Interviewer: The target is the NAD-dependent DNA ligase adenylation domain-containing protein, and the binder is a 90-residue minibinder.

Target sequence: MDEKIKELIGRRRRQILVHSIIYYRLNDNLIPDSTWAAWAVELKQLQDQYPEIAKQCCYAEAYKDFDPSTGYNLPLYDEKAISVAHHLINYRDKKGM
Starting binder, the first template: MTEEEEKEREERAEKVFEGIAFSIEAILQLAEVFYEQYKKDKSARGIALGLFEAALELIENFENIALFEEFKAYLKNTKEFVEEKIKELQ

A model of the two together, with the target as the first chain:
């Protein structure tokens, strides 16, 4: 249970951050806004339900006071997340995603 | 083995595992983009499935040599997620 929740919180944080970078820094988009919004609401609910687990997951400080309505205040200059964002964009551009 | 040699070995191992984790993350984030498309357009099934299968193969290649408990847990939990998605998409 705890490990499945850790995995889900971490995965949503990484997804939300990467797609926020795509939107705000790269002027692009790979998923519907409704998908991002659903992920953000889910993450907020998970963090409220499991606050001690959420402290153990990646990006804990950045998501401490997470506002699910926007990604603008997330760490949009995180080098790992930027690299993943470019990888997704490059794949779409080269492979015709 | 000296303490200095052990520290250097651990640092090299950490860099390797960071690279592996980045590769898995990149494939999985891509798989999730196509999985979201699949929810509305079933023609995306094959691409989403293939990407999850590629992620699983990468996880399986490294799960038995992971040195750090956190990385072992990451691989195990990520494998469980990926296997659930593969079962769903088959």

Every verdict on binding here, like every structure, is computed from a modelled interface; nothing has been measured. The first design carries Gln29→Tyr + Phe81→Pro. What do those two binder residues do beforehand?

Designer: Gln29, on helix 1, hydrogen-bonds to the backbone of the target's Arg14 and packs against Gln15, Val18, Val84 and Leu88. Phe81, on helix 3, lies against the target's Glu7 and Arg11. With both replaced, predicted affinity decreases sharply, so the template stays unchanged. The model settles on no reliable placement for either new residue. Proline commonly disrupts helices, which may contribute, but the pair cannot be separated.

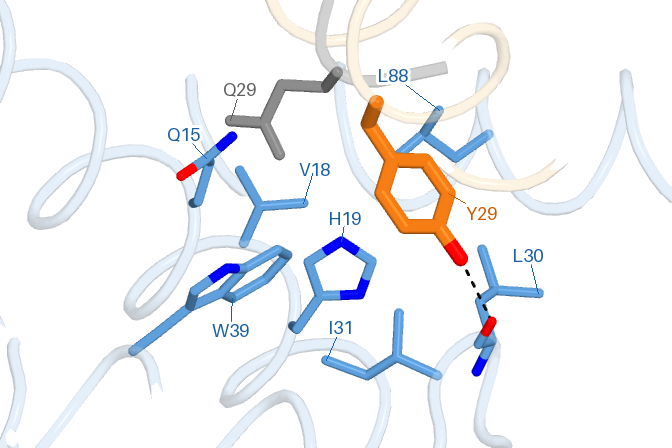
Close-up of Gln29→Tyr, with the old side chain in gray, the new one in orange and the target's Gln15, Val18, His19, Leu30, Ile31, Trp39 and Leu88 in blue. These views use one predicted model apiece and draw its polar contacts as dashes; the text follows the consensus of the predictions, so the two can differ.

Interviewer: Next is Gln37→Lys, also on helix 1. What does the glutamine touch?

Designer: Nothing on the target with any consistency. Predicted affinity holds level, and the substitution is not carried forward. Lys37 finds no lasting partner either. The likely reading is that this position sits outside the working interface, so even a new positive charge matters little.

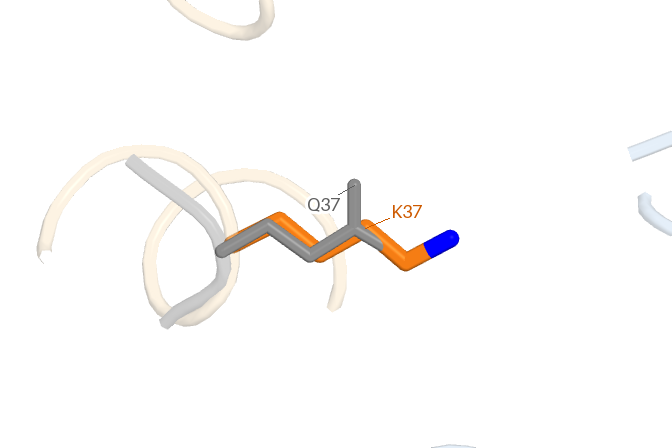
Close-up of Gln37→Lys, with no target residue close enough to be drawn.

Interviewer: Gln29→Met returns to a position from the first design, this time alone. What is at stake?

Designer: The same hydrogen bond to the backbone of the target's Arg14, and the same packing around it. This substitution is predicted to diminish binding severely, and the template keeps Gln29. Met29 still packs on Gln15, Val18, Val84 and Leu88, and on Arg14 too, so contact by itself is not enough. Methionine's side chain cannot replace glutamine's hydrogen bond, which probably explains much of the loss. Elsewhere, Phe22 loses Ser83, Asn77 loses its hydrogen bond to Glu3, and Phe81 loses Glu7.

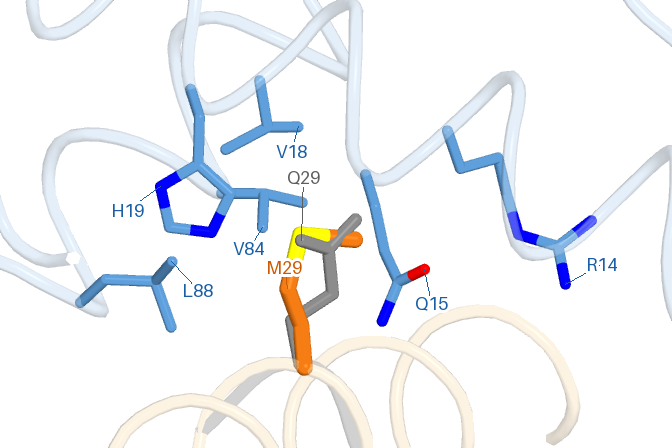
Close-up of Gln29→Met beside the target's Arg14, Gln15, Val18, His19, Val84 and Leu88.

Interviewer: Phe81→Leu tests helix 3 by itself. How does the phenylalanine sit?

Designer: Its ring covers parts of the target's Glu7 and Arg11. With leucine there, predicted affinity decreases, clearly though less drastically than with Met29. The template does not change. Leu81 keeps Arg11 but no longer reaches Glu7, and a smaller, non-aromatic side chain probably covers this patch less well.

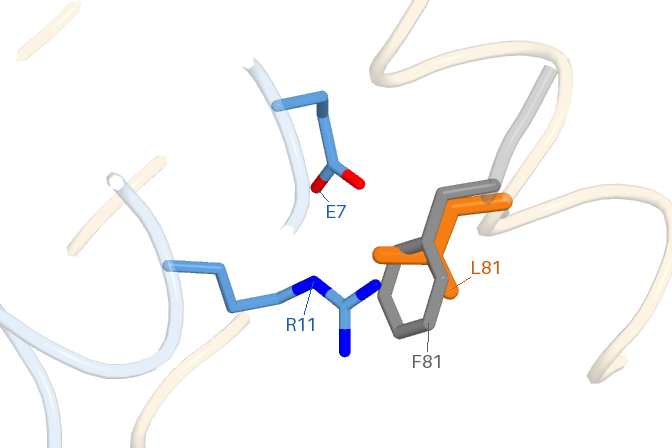
Close-up of Phe81→Leu beside the target's Glu7 and Arg11.

Interviewer: The following design combines Leu30→Tyr + Glu36→His, both on helix 1. What do the originals contribute?

Designer: Leu30 packs among the target's Leu88, Tyr91 and Met97, while Glu36 rests against Thr35 and Trp39. Together, the substitutions are predicted to diminish binding greatly, and neither is kept. No dependable position emerges for Tyr30 or His36. Tyrosine may be too bulky for leucine's place, but the design does not show which change does the damage.

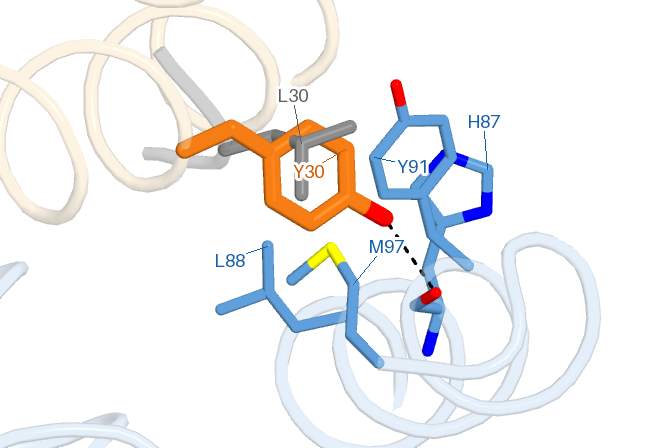
Close-up of Leu30→Tyr beside the target's His87, Leu88, Tyr91 and Met97.

Interviewer: What about Phe34→Ile, one turn further along helix 1 from Leu30?

Designer: Phe34 packs on the target's Tyr91 and Met97. Swapping it for isoleucine leaves predicted affinity about where it was, and the template retains Phe34. Ile34 only grazes Tyr91 and has no contact with Met97. The inference is that the aromatic ring adds little here, despite its visible contacts.

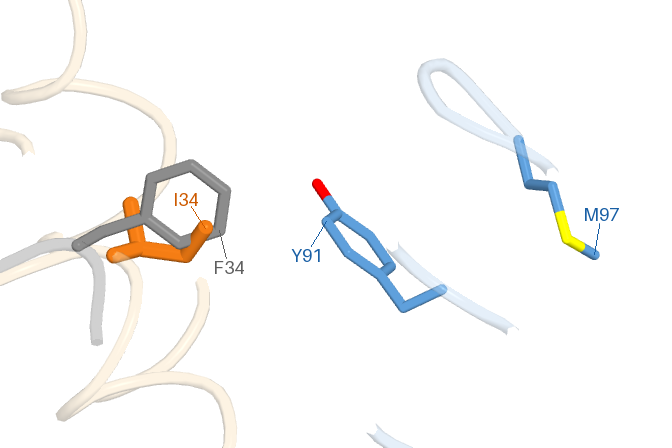
Close-up of Phe34→Ile beside the target's Tyr91 and Met97.

Interviewer: Glu32→Tyr removes a charge from helix 1. What was that charge doing?

Designer: Glu32 forms a salt bridge with the target's Arg11. Its replacement is predicted to boost binding, so Tyr32 joins the template and every later design builds on it. The tyrosine packs across Arg11 and Gln15. Its broad aromatic face plausibly offers more contact than the lost salt bridge was worth.

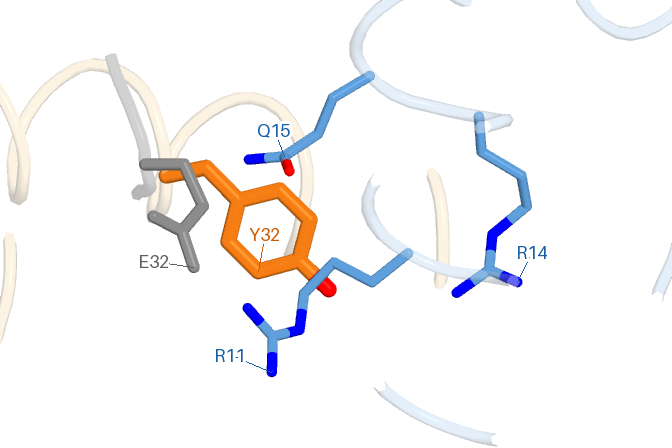
Close-up of Glu32→Tyr beside the target's Arg11, Arg14 and Gln15.

Interviewer: On that new template comes Gly19→Asp + Glu25→His. Where do these two sit?

Designer: Both are on helix 1. Gly19 has no steady contact with the target, whereas Glu25 packs on Arg14 and forms a salt bridge with it. Predicted affinity drops steeply for the pair, and the template is left alone. Neither Asp19 nor His25 can be placed with confidence. Histidine lacks glutamate's full negative charge, a likely handicap opposite an arginine, but Asp19 could share the blame.

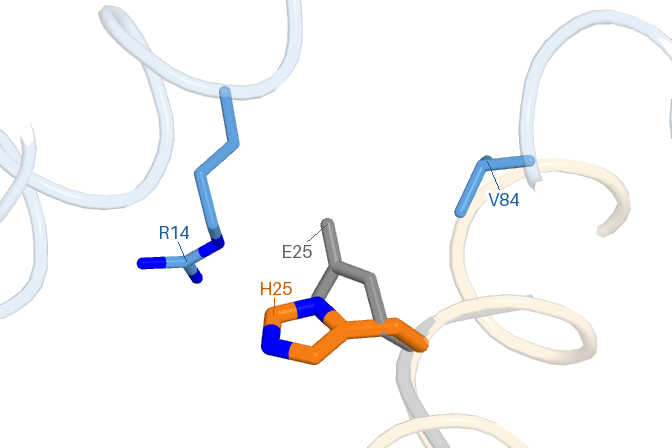
Close-up of Glu25→His, laid onto the template's pose, beside the target's Arg14 and Val84.

Interviewer: Leu30→Ile + Tyr74→Arg touches helix 1 and helix 3. What is there to lose?

Designer: In the current template, Leu30 packs on the target's His87, Leu88 and Tyr91. Tyr74 makes only marginal contact with Arg14. The two substitutions bring no real change in predicted affinity, and they are not adopted. Ile30 keeps Leu88 and Tyr91, while Arg74 finds no stable partner. Nearby, Val33 now packs on the target's Ile31, and Glu36 gains a hydrogen bond to Trp39. Isoleucine's similar size and greasy character probably make it a fair stand-in for leucine.

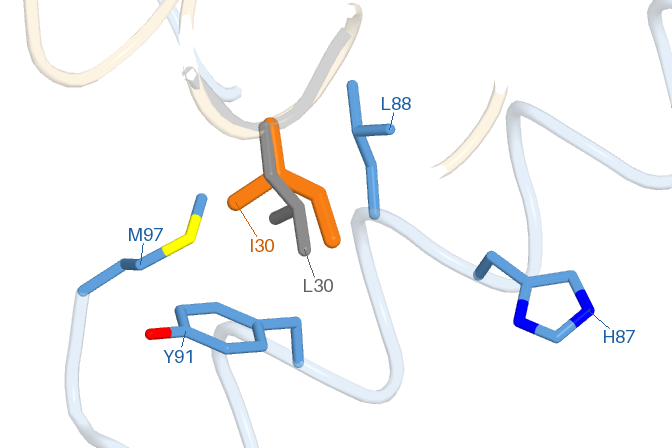
Close-up of Leu30→Ile beside the target's His87, Leu88, Tyr91 and Met97.

Interviewer: Tyr32→His + Phe34→Leu changes the recently introduced tyrosine. What does each residue hold at this point?

Designer: Tyr32 packs on the target's Arg11 and Gln15, and Phe34 packs on Tyr91. This combination is predicted to diminish binding heavily; the template keeps both aromatics. His32 hydrogen-bonds to and packs on Gln15 but gives up Arg11, while Leu34 trades Tyr91 for Met97. Asn77 gains packing on Glu3, yet Glu36 loses Trp39 and Phe81 loses Glu7. A smaller ring at 32 may cover less of the target, though the two substitutions are not tested apart.

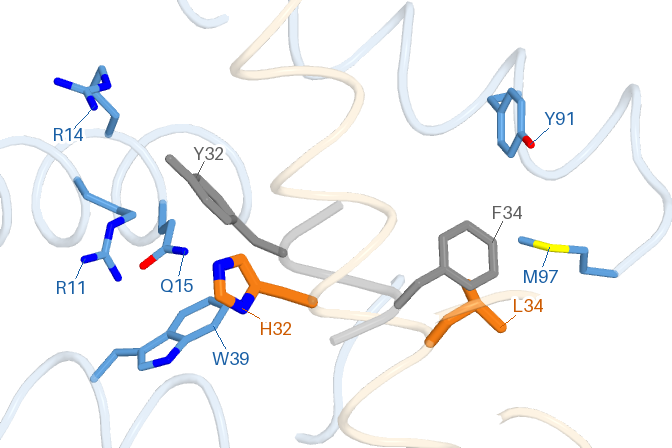
Close-up of Tyr32→His + Phe34→Leu beside the target's Arg11, Arg14, Gln15, Trp39, Tyr91 and Met97.

Interviewer: Leu51→Ile is a subtle swap on helix 2. Does Leu51 touch the target?

Designer: Not steadily. Even so, predicted affinity falls by a large margin, and Leu51 remains in the template. Ile51 makes no steady contact either. The one recorded loss is remote: Glu84 on helix 3 no longer forms its salt bridge with the target's Lys4. The contacts do not really explain so large an effect.

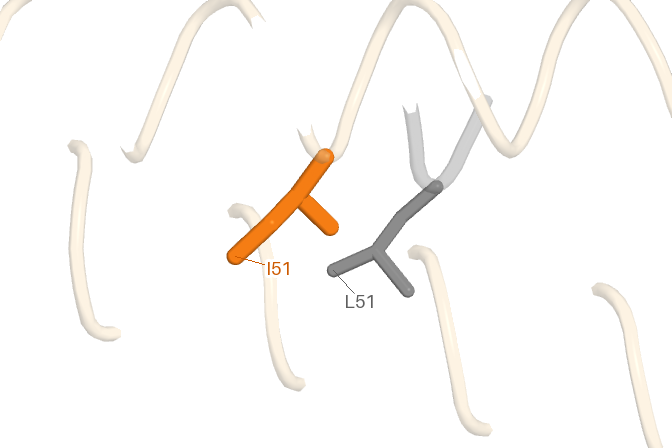
Close-up of Leu51→Ile, with no target residue close enough to be drawn.

Interviewer: Leu30→Ile comes back, now as Leu30→Ile + Glu36→Val. What does the glutamate add?

Designer: Glu36 packs on the target's Thr35 and Trp39, alongside Leu30's contacts with His87, Leu88 and Tyr91. The pair is predicted to diminish binding strongly, so the template stands. Neither new side chain settles into a trustworthy position. Ile30 was tolerated beside Arg74, which casts suspicion on the loss of glutamate's polar, charged group, but Val36 is never seen alone.

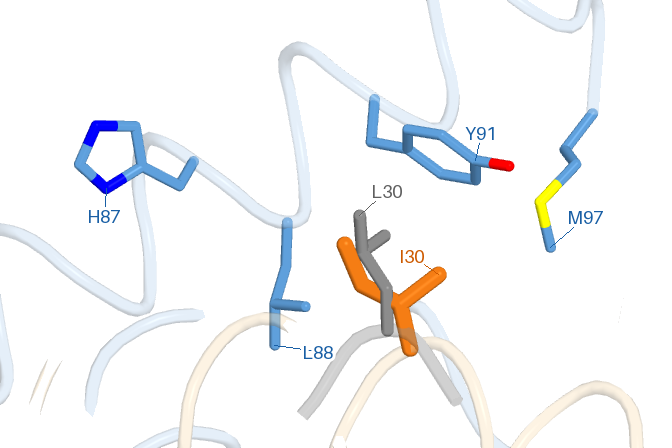
Close-up of Leu30→Ile, from the design that also carries Glu36→Val, beside the target's His87, Leu88, Tyr91 and Met97.

Interviewer: Glu25→His now appears without Asp19. Remind us what it replaces.

Designer: A glutamate that packs on the target's Arg14 and pairs with its charge. By itself, histidine brings a steep decrease in predicted affinity, and Glu25 stays. The model again gives no firm placement for His25. This shows that the substitution is harmful without Asp19, most likely because the strong charge pairing with Arg14 is weakened or lost.

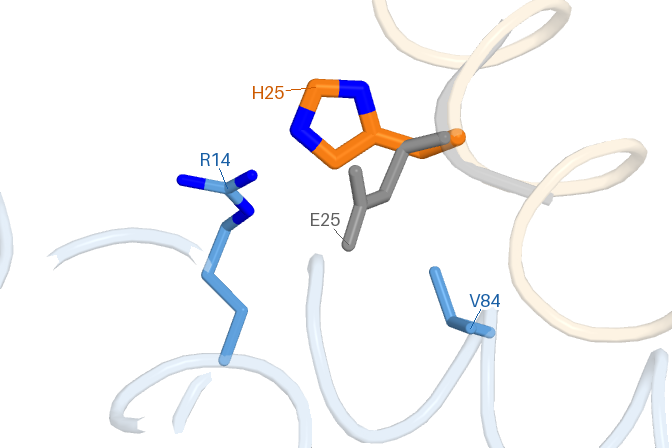
Close-up of the single substitution Glu25→His, laid onto the template's pose, beside the target's Arg14 and Val84.

Interviewer: And Glu25→His + Phe81→His, with a histidine on each of two helices?

Designer: Glu25 holds Arg14, as before, and Phe81 packs on the target's Glu7 and Arg11. Binding is predicted to diminish markedly, and nothing is carried over. Both histidines lack a confident position. Since His25 is already damaging alone, this design cannot say how much His81 adds.

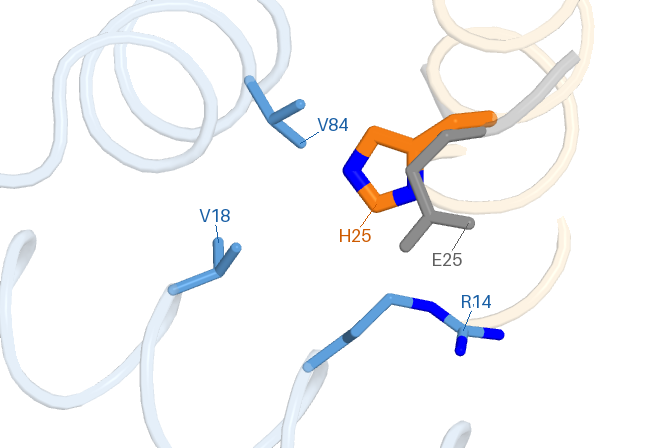
Close-up of Glu25→His, from the design that also carries Phe81→His, laid onto the template's pose beside the target's Arg14, Val18 and Val84.

Interviewer: Phe34→Tyr keeps the ring and adds a hydroxyl. What does Phe34 touch in this template?

Designer: The target's Tyr91. Predicted affinity barely moves, and the template keeps phenylalanine. Tyr34 packs on Tyr91 too, and Asn77 gains contact with Glu3. With the aromatic ring preserved, the extra hydroxyl probably makes little difference.

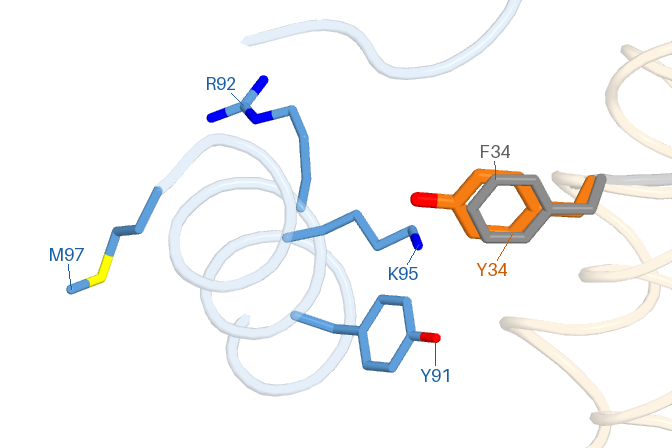
Close-up of Phe34→Tyr beside the target's Tyr91, Arg92, Lys95 and Met97.

Interviewer: Glu25→Ser + Phe34→Tyr pairs that substitution with a small polar residue. What changes at 25?

Designer: Serine takes the place of the glutamate that packs on and pairs with the target's Arg14. Predicted affinity plunges, and the template is unchanged. Neither side chain has a reliable pose. Because Tyr34 alone is neutral, suspicion falls on Ser25, which is short and uncharged and so cannot form the salt bridge.

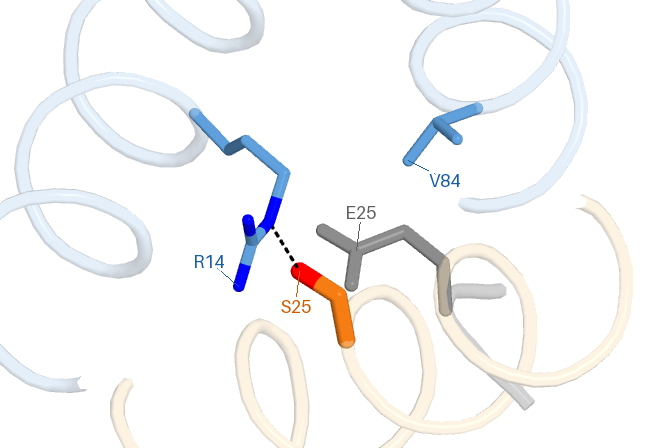
Close-up of Glu25→Ser beside the target's Arg14 and Val84.

Interviewer: Leu28→Val + Ile47→Glu spans helix 1 and helix 2. What are the starting contacts?

Designer: Leu28 has none that persist, and Ile47 just brushes the target's Tyr91. Together, the substitutions are predicted to boost binding, and both enter the template. Val28 still has no steady target contact. Glu47 packs on Tyr91 and Lys95, hydrogen-bonds to Tyr91 and forms a salt bridge with Lys95. Tyr32 also shifts, leaving Arg11 and Gln15 to pack on Trp39 and hydrogen-bond to Arg12, while Glu36 gains a hydrogen bond to Trp39. The new charge pairing at Lys95 is a plausible source of the gain, but Val28's share is unknown.

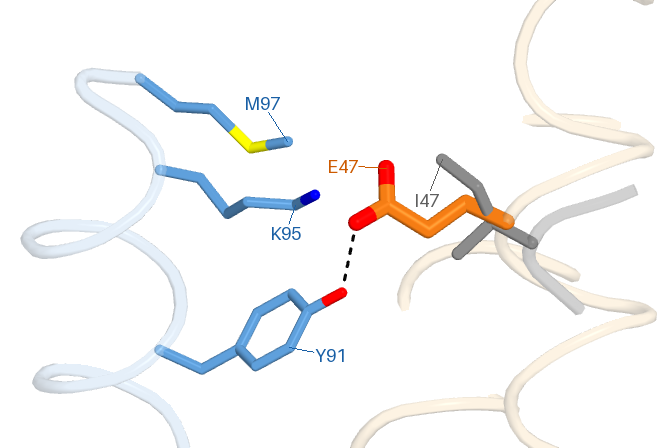
Close-up of Ile47→Glu beside the target's Tyr91, Lys95 and Met97.

Interviewer: Which design stands as the overall best?

Designer: This last one, with Leu28→Val, Glu32→Tyr and Ile47→Glu relative to the start. It is predicted to bind better than the starting design, with a confidently modelled interface.

Final binder: MTEEEEKEREERAEKVFEGIAFSIEAIVQLAYVFYEQYKKDKSARGEALGLFEAALELIENFENIALFEEFKAYLKNTKEFVEEKIKELQ

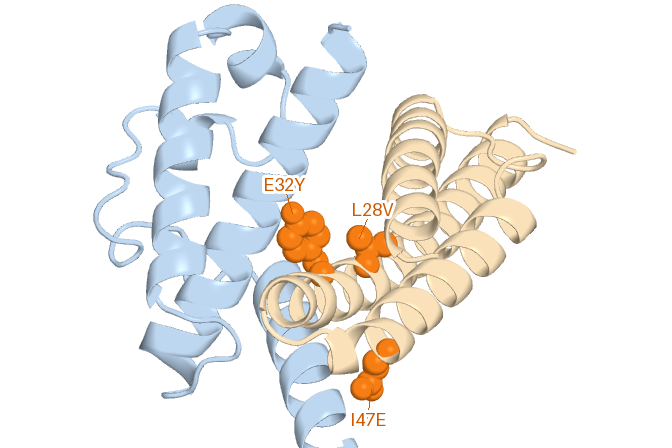
The whole final complex, with the target in pale blue, the binder in pale orange and the side chains that differ from the start as orange spheres.

Interviewer: What, then, does this target want from a binder?

Designer: The predictions favor a helix 1 that combines specific polar contacts with greasy packing. At 25, they favor glutamate facing the target's Arg14; histidine fails alone, and serine fails beside a substitution that is otherwise neutral. At 29, they favor glutamine, which joins a hydrogen bond to Arg14's backbone with packing on Gln15, Val18, Val84 and Leu88. Methionine keeps the packing and still loses heavily.

Position 30 suits a medium-sized greasy residue against Leu88 and Tyr91. Leucine is the safe choice, isoleucine looks tolerable, and tyrosine is doubtful because it was tested only in a pair. Position 34 is more forgiving: phenylalanine, tyrosine and isoleucine score alike in the settings tried. At 32, tyrosine is favored over glutamate, while histidine is a risk seen only beside Leu34. Glutamate at 36, near Thr35 and Trp39, is worth keeping, although its replacements were never isolated.

On helix 3, phenylalanine at 81 is favored over leucine for covering Arg11. Asn77 and Glu84 reach the target's Glu3 and Lys4, but neither was varied. On helix 2, an acid at 47 looks promising opposite Lys95, with credit still shared with Val28. Leu51 should stay: it packs on Tyr91 in the final model, and even isoleucine is costly there, for reasons the contacts leave open.

The broad lesson is to match the target's positive charges with well-placed acids, keep greasy side chains against Leu88 and Tyr91, and avoid trading a specific polar contact for grease alone. Position 37, which touches nothing, offers little to gain from the one change tried.